Student: The target is a two-component system response regulator from Chloroflexota. Its sequence is: MRGNKILVVDDEPNIVRSLAFVFNKEGYQVSIAENGEEAMEMIRGSKPDILILDVMMPHKNGYDVCQEIKSDPGLKDIHVLMLTAKGQKGDREAALARGADEYISKPFSPIQVLDRVKELLT

The starting design is a 70-residue minibinder: GESSFMSDEDLRFFVRFFRKRMKRKGMTKEELLDEAESTFRYMARTFGGEISEEELREILRKFKEFVEED

The two are predicted to dock like this:
Amino acid sequence: MRGNKILVVDDEPNIVRSLAFVFNKEGYQVSIAENGEEAMEMIRGSKPDILILDVMMPHKNGYDVCQEIKSDPGLKDIHVLMLTAKGQKGDREAALARGADEYISKPFSPIQVLDRVKELLT
Amino acid sequence: GESSFMSDEDLRFFVRFFRKRMKRKGMTKEELLDEAESTFRYMARTFGGEISEEELREILRKFKEFVEED
Repeated sequence: MRGNKILVVDDEPNIVRSLAFVFNKEGYQVSIAENGEEAMEMIRGSKPDILILDVMMPHKNGYDVCQEIKSDPGLKDIHVLMLTAKGQKGDREAALARGADEYISKPFSPIQVLDRVKELLT
Repeated sequence: GESSFMSDEDLRFFVRFFRKRMKRKGMTKEELLDEAESTFRYMARTFGGEISEEELREILRKFKEFVEED
């Protein structure tokens, strides 16, 4: 668990920084991307073990990123945890259809996300 | 790092993050410090319980010192 590389992707500054803080405090190697294009650059430059990926981002959204990762043989083993919008019909199904390994609907706490990641790594 | 809400190691993580962001966005140091304060206030409310304004000011003072290191 310690030493695992986590990339957190969200265009909401307080959310992404809070998540990064929580994971950094637990000893993970944490990086932050603030949009989907930056996320793909970072993923290809240094493949993470876990991707925490917000869905609702402008331009290249979380579904686009997830689909791109899962369609690439070199990247498809990245474990993708998607952060989805609350109450949207089909959001869970859309995430899973694109190959997401897990999802958490908003609202969430950073600790909830950390706990879910710990479960995925065991 | 100490056993406070924000250890030295936590602060150095954010120094690295904000330095990269300042470079990417063409931010002034003032803009960086303002953004960091906003972030740390948000995180204090989320994780820090009832940290005092005095504690937050100390965190920010230490953060600024680390940003100035090179």

Where does it sit on the target?

Tutor: On a mostly helical surface. The target offers a hydrophobic patch around Phe21, Val22 and Pro110, strand residues Val30 and Ile32, and charges including Arg17, Lys25, Glu34 and Glu38. The binder meets these with its opening loop and first two helices. The structures and binding effects we discuss, however plausible, are computed rather than measured. Each binder mutant is compared with the reference, meaning the best design so far.

Student: What do E2P and K20R do?

Tutor: This mutant ranks higher and becomes the reference. In helix 1, Arg20 reaches the target's Met42, whereas lysine has no lasting partner. Loop position 2 makes no stable contact either way. The binder's Phe13 also gains target Ile32, and its Arg24 pairs with target Glu41. Arginine's reach may help, but neither mutation is tested alone.

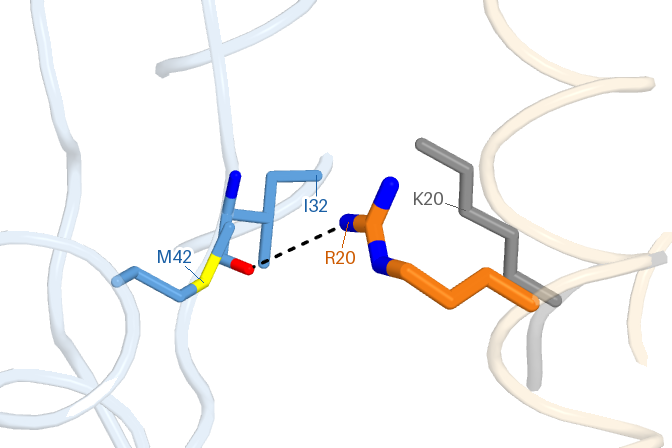
K20R near target Ile32 and Met42, with the old side chain gray, the new one orange and target residues blue. These views use one predicted model apiece and draw its polar contacts as dashes; the text counts only contacts that most of the models share.

Student: What about D10E with F18L, both in helix 1?

Tutor: They are predicted to be very damaging, and the binder cannot be placed reliably. In the reference, Asp10 touches the target's Phe21, hydrogen-bonds to its Asn24 and pairs with its Lys25, while Phe18 lies against target Arg17. Leucine may cover that arginine less well than a flat ring does.

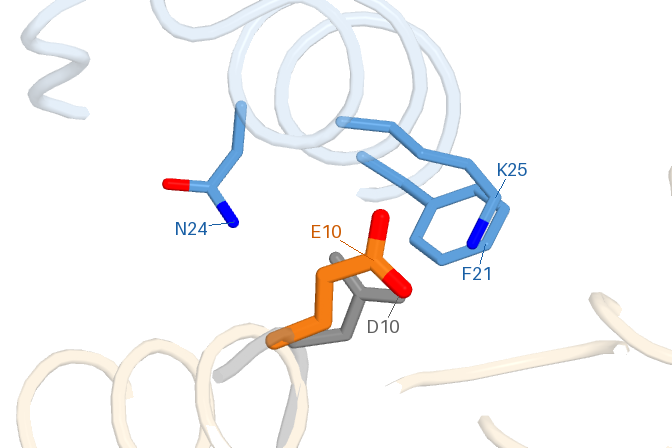
D10E laid onto the reference pose, beside target Phe21, Asn24 and Lys25.

Student: And D10E with F17L, in the same helix?

Tutor: That pair is predicted to be tolerated, ranking about level, so the reference stays. Glu10 keeps target Phe21 and Lys25 but loses Asn24. Leu17 keeps target Ile32 while giving up Arg17 and Glu34. This casts suspicion on F18L in the previous mutant.

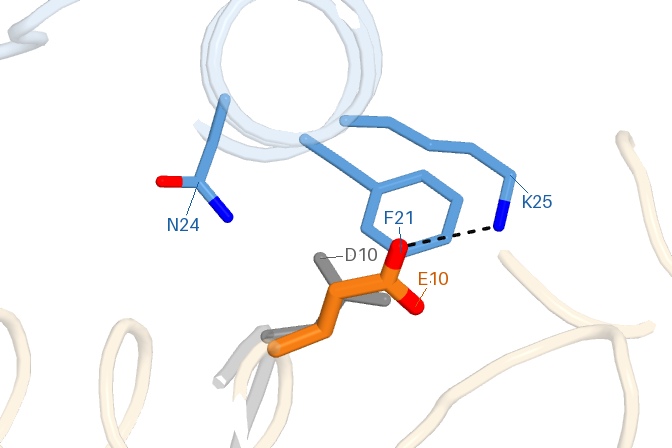
D10E with target Phe21, Asn24 and Lys25.

Student: How do M6R in the loop and F47L in helix 2 fare?

Tutor: The mutant ranks lower. Arg6 loses methionine's packing against the target's Phe21. Leu47 retains target Phe21 and Pro110 but misses Ser18 and Val22. Both mutations thin the cover over the hydrophobic patch, so either could be responsible.

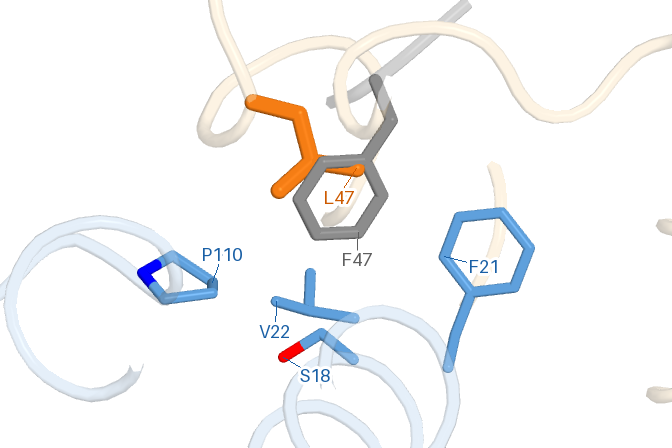
F47L among target Ser18, Phe21, Val22 and Pro110.

Student: What happens with R20Q and F47S?

Tutor: The ranking falls sharply, with no dependable model of the complex. Small, polar serine is probably a poor substitute for a ring on the hydrophobic patch, and glutamine may forfeit arginine's contact with target Met42.

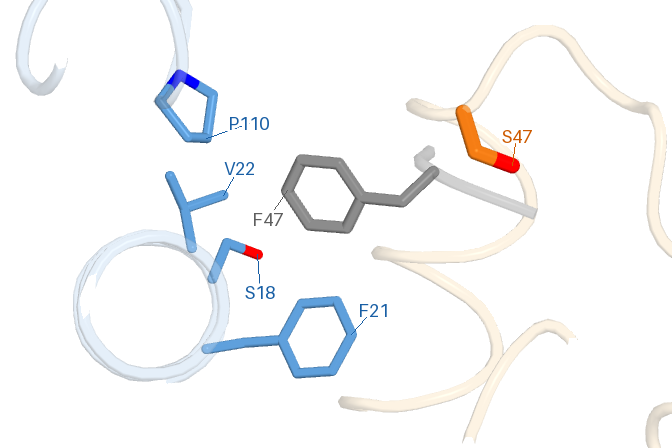
F47S beside target Ser18, Phe21, Val22 and Pro110.

Student: Suppose helix 1 takes D10P and F13Y.

Tutor: That is predicted to be severely damaging, leaving the binder's placement uncertain. Proline removes the charge that pairs with target Lys25 and may disturb the helix. Tyrosine adds a hydroxyl where Phe13 rests on the target's Ala20, Asn24, Val30 and Ile32, a largely nonpolar surface. Either could be costly.

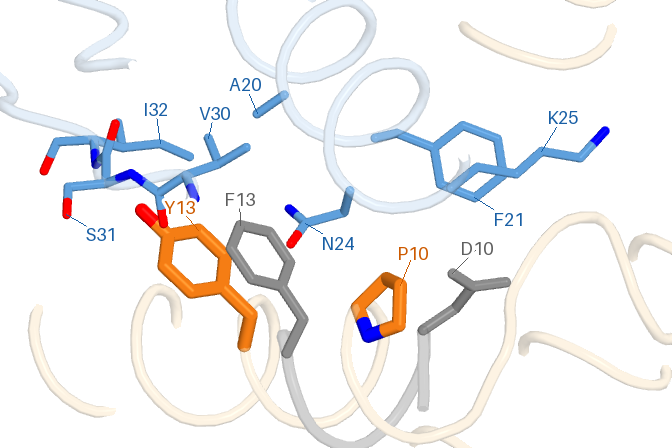
F13Y and D10P with target Ala20, Phe21, Asn24, Lys25, Val30 and Ile32.

Student: What about F5I with R21H?

Tutor: It ranks far lower. The loop's Phe5 packs against target Phe21 and makes a backbone hydrogen bond to target Lys25, but isoleucine only grazes them. In helix 1, His21 loses arginine's salt bridge to target Glu34, as might be expected of a shorter, mostly neutral side chain. New hydrogen bonds to target Asn14 evidently do not compensate.

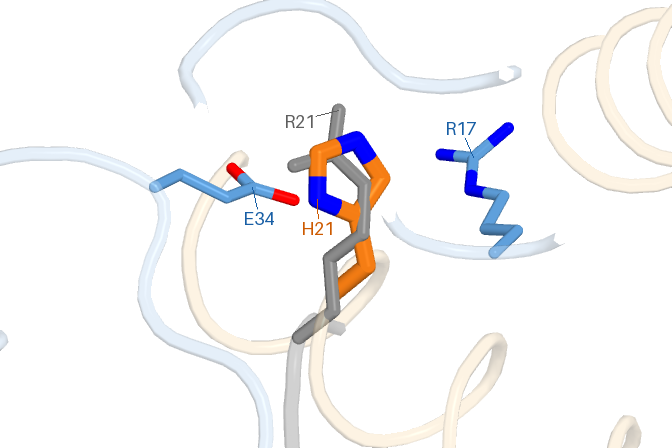
R21H near target Arg17 and Glu34.

Student: And F5L with F47W?

Tutor: These are predicted to be highly damaging, and no trustworthy arrangement emerges. Both original rings touch the target's Phe21. Tryptophan may be too bulky for that patch, while leucine may cover too little of it.

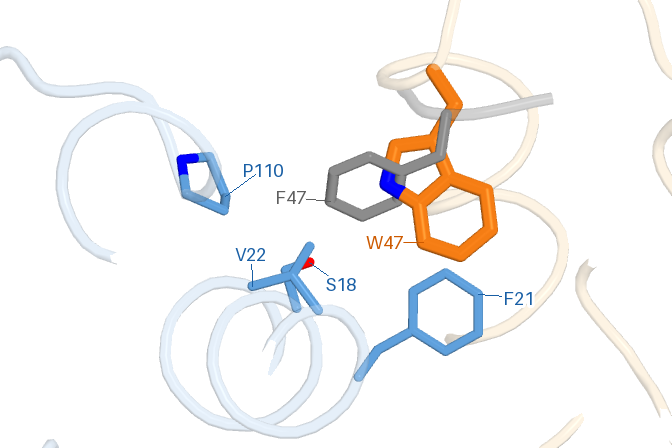
F47W laid onto the reference pose, among target Ser18, Phe21, Val22 and Pro110.

Student: How does D10E do alongside R20E?

Tutor: The mutant ranks much lower, without a credible docked position. Since D10E is tolerated in another pairing, R20E is the likelier cause. It replaces the arginine touching target Met42 with a negative charge, which the target's nearby Glu38 could repel.

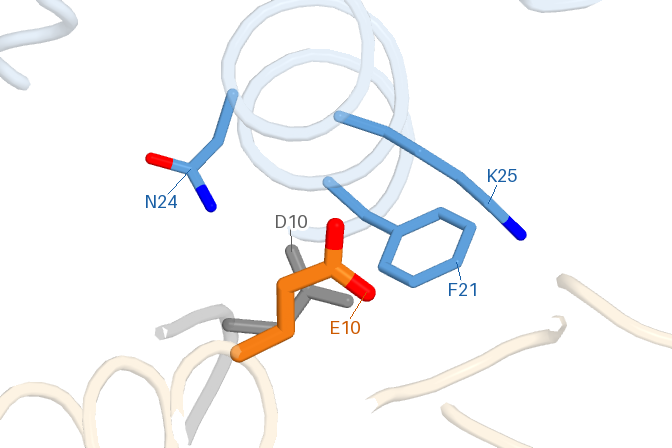
D10E beside target Phe21, Asn24 and Lys25.

Student: What follows from R24S and Y42Q?

Tutor: They are predicted to be strongly damaging, and the new contacts are too uncertain to read. In the reference, Arg24 in helix 1 forms salt bridges with target Glu38 and Glu41, and Tyr42 in helix 2 leans on target Asn14. A charge and a ring disappear together, so their costs cannot be separated.

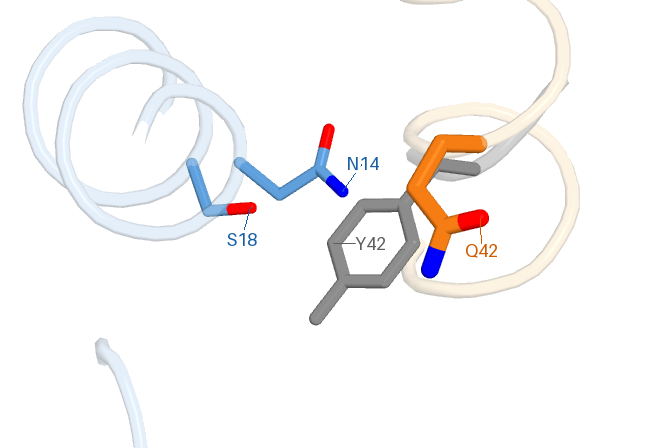
Y42Q near target Asn14 and Ser18.

Student: What does M43I do alone?

Tutor: It is predicted to be advantageous and joins the reference. Both side chains reach from helix 2 to the target's Phe21, while the binder's Arg24 trades target Glu41 for Glu34. Branched isoleucine may offer a less flexible hydrophobic surface, though the contacts do not clearly explain the gain.

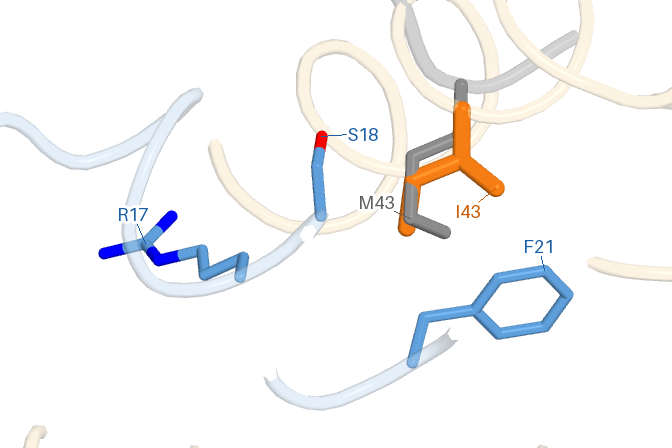
M43I with target Arg17, Ser18 and Phe21.

Student: And F17L with E35D?

Tutor: This mutant ranks higher, and both mutations carry forward. Leu17 again keeps target Ile32 and releases Arg17 and Glu34. In helix 2, Asp35 preserves glutamate's salt bridge to target Arg17. A shorter acid and a smaller hydrophobic residue may accommodate that arginine better, but neither earns the credit alone.

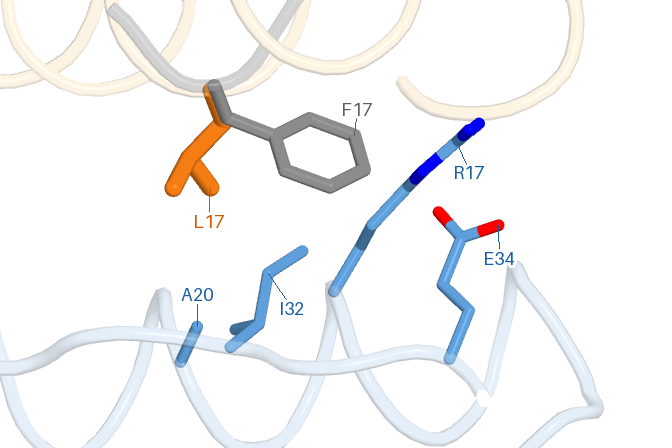
F17L among target Arg17, Ala20, Ile32 and Glu34.

Student: How about F14L with F47I?

Tutor: They are predicted to be tolerated, with no clear change, so neither is kept. Leu14 in helix 1 still meets target Phe21. Ile47 holds target Phe21, Val22 and Pro110, losing Ile111, and the binder's Ser38 and Thr39 gain hydrogen bonds to target Asn14. In this setting, aliphatic side chains can apparently replace both rings.

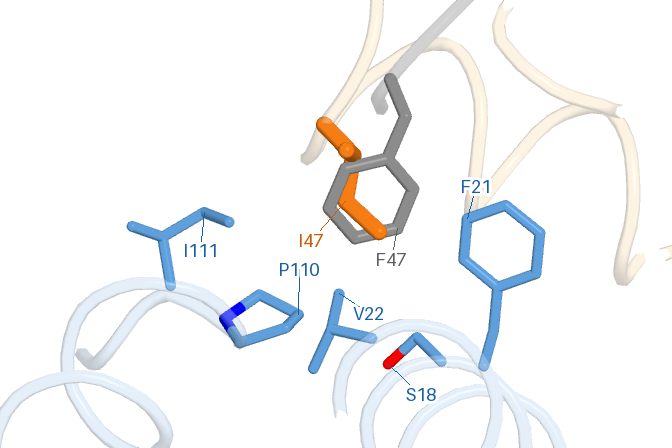
F47I with target Ser18, Phe21, Val22, Pro110 and Ile111.

Student: What of F5L with F18W?

Tutor: The pair ranks lower. Leu5 keeps the backbone hydrogen bond to target Lys25 but loses the packing against Phe21. Trp18 lies on target Arg17 as phenylalanine does. The lost packing is a plausible cause, although tryptophan's bulk may contribute.

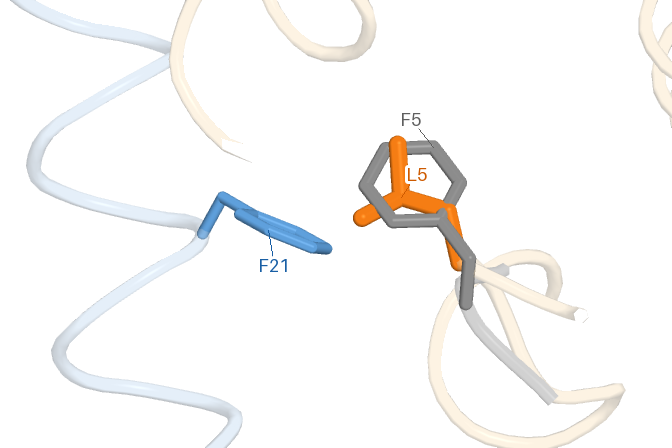
F5L beside target Phe21.

Student: And F14Y by itself?

Tutor: It is predicted to be damaging. Tyr14 still packs against target Phe21 and adds hydrogen bonds to the target backbone at Arg17 and Phe21, while the binder's Asp10 slips off that ring. Burying a hydroxyl may cost more in lost contact with water than those bonds repay.

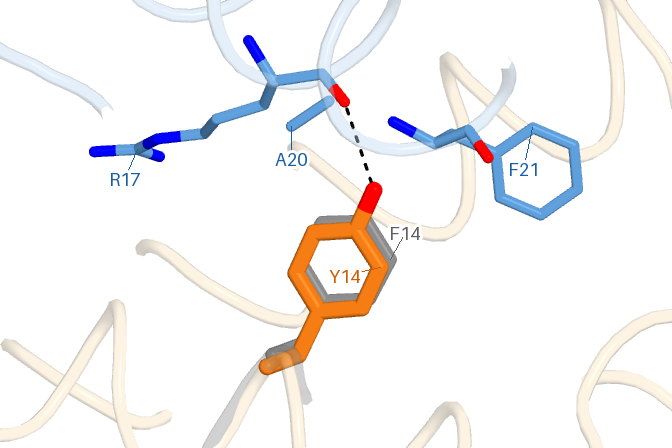
F14Y near target Arg17, Ala20 and Phe21.

Student: What does F13M change?

Tutor: It ranks about the same, and the reference stands. Met13 keeps the target's Ala20 and Asn24 but loses Val30, while binder Asp10 gains a hydrogen bond to target Asn24. A flexible nonpolar chain seems adequate here.

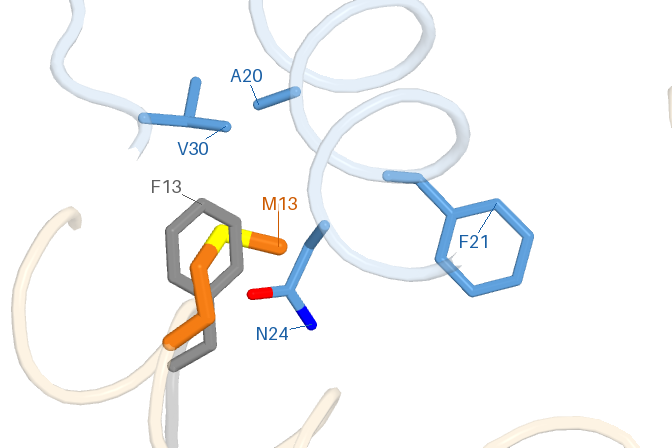
F13M with target Ala20, Phe21, Asn24 and Val30.

Student: What if F13M comes with S38A?

Tutor: That is predicted to be tolerated too, with no gain to carry forward. Here Met13 retains target Ala20, Asn24 and Val30. Ser38 in helix 2 only brushes target Asn14, so little seems lost when alanine makes no lasting contact.

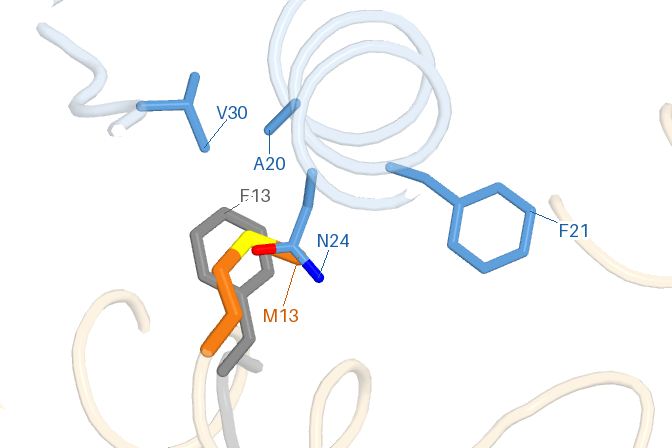
F13M in the double mutant, beside target Ala20, Phe21, Asn24 and Val30.

Student: How do R20I and R21I fare?

Tutor: They rank far lower, with no reliable placement on the target. In the reference, Arg20 pairs with target Glu38 and touches Met42, while Arg21 pairs with target Glu34. Isoleucine has neither the charge nor the reach, which probably leaves those acids unmatched.

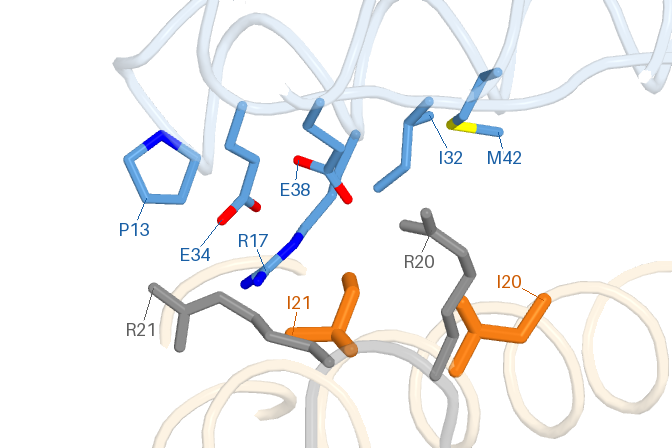
R21I and R20I near target Arg17, Ile32, Glu34, Glu38 and Met42.

Student: Which design is best overall?

Tutor: The one carrying E2P, F17L, K20R, E35D and M43I. It ranks far higher than the start, and its interface is predicted with confidence: GPSSFMSDEDLRFFVRLFRRRMKRKGMTKEELLDDAESTFRYIARTFGGEISEEELREILRKFKEFVEED

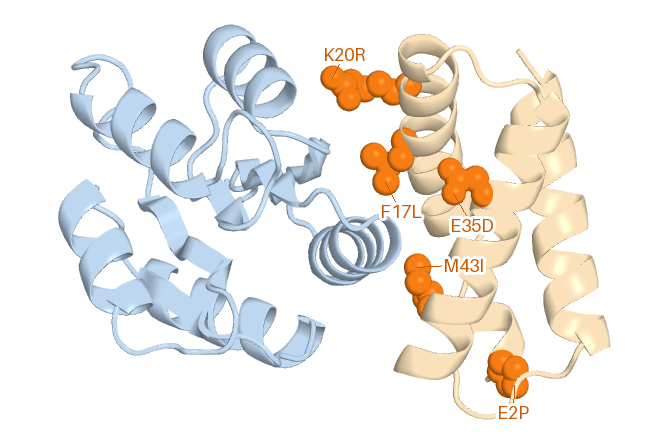
The final complex, with the target pale blue, the binder pale orange and side chains that differ from the start as orange spheres.

Student: So what does this target want from a binder?

Tutor: The predictions favor nonpolar cover around the target's Phe21, supplied by binder Phe5, Met6, Phe14, Ile43 and Phe47. Leucine at 14 with isoleucine at 47 serves about equally well. Toward the target's strand, they accept phenylalanine or methionine at binder position 13 and leucine at 17.

Around that core they favor matched charges. The binder's Arg20, Arg21 and Arg24 face target Glu34 and Glu38, and an acid at binder position 10 meets target Lys25. Binder Asp35, Phe18 and Thr39 surround target Arg17, while binder Tyr42 rests on target Asn14.

They disfavor tyrosine at binder position 14, despite its extra hydrogen bonds. They also argue against removing those arginines, replacing Phe5 or Phe18, introducing a charge at 6, or putting serine or tryptophan at 47, though these warnings all rest on paired mutations.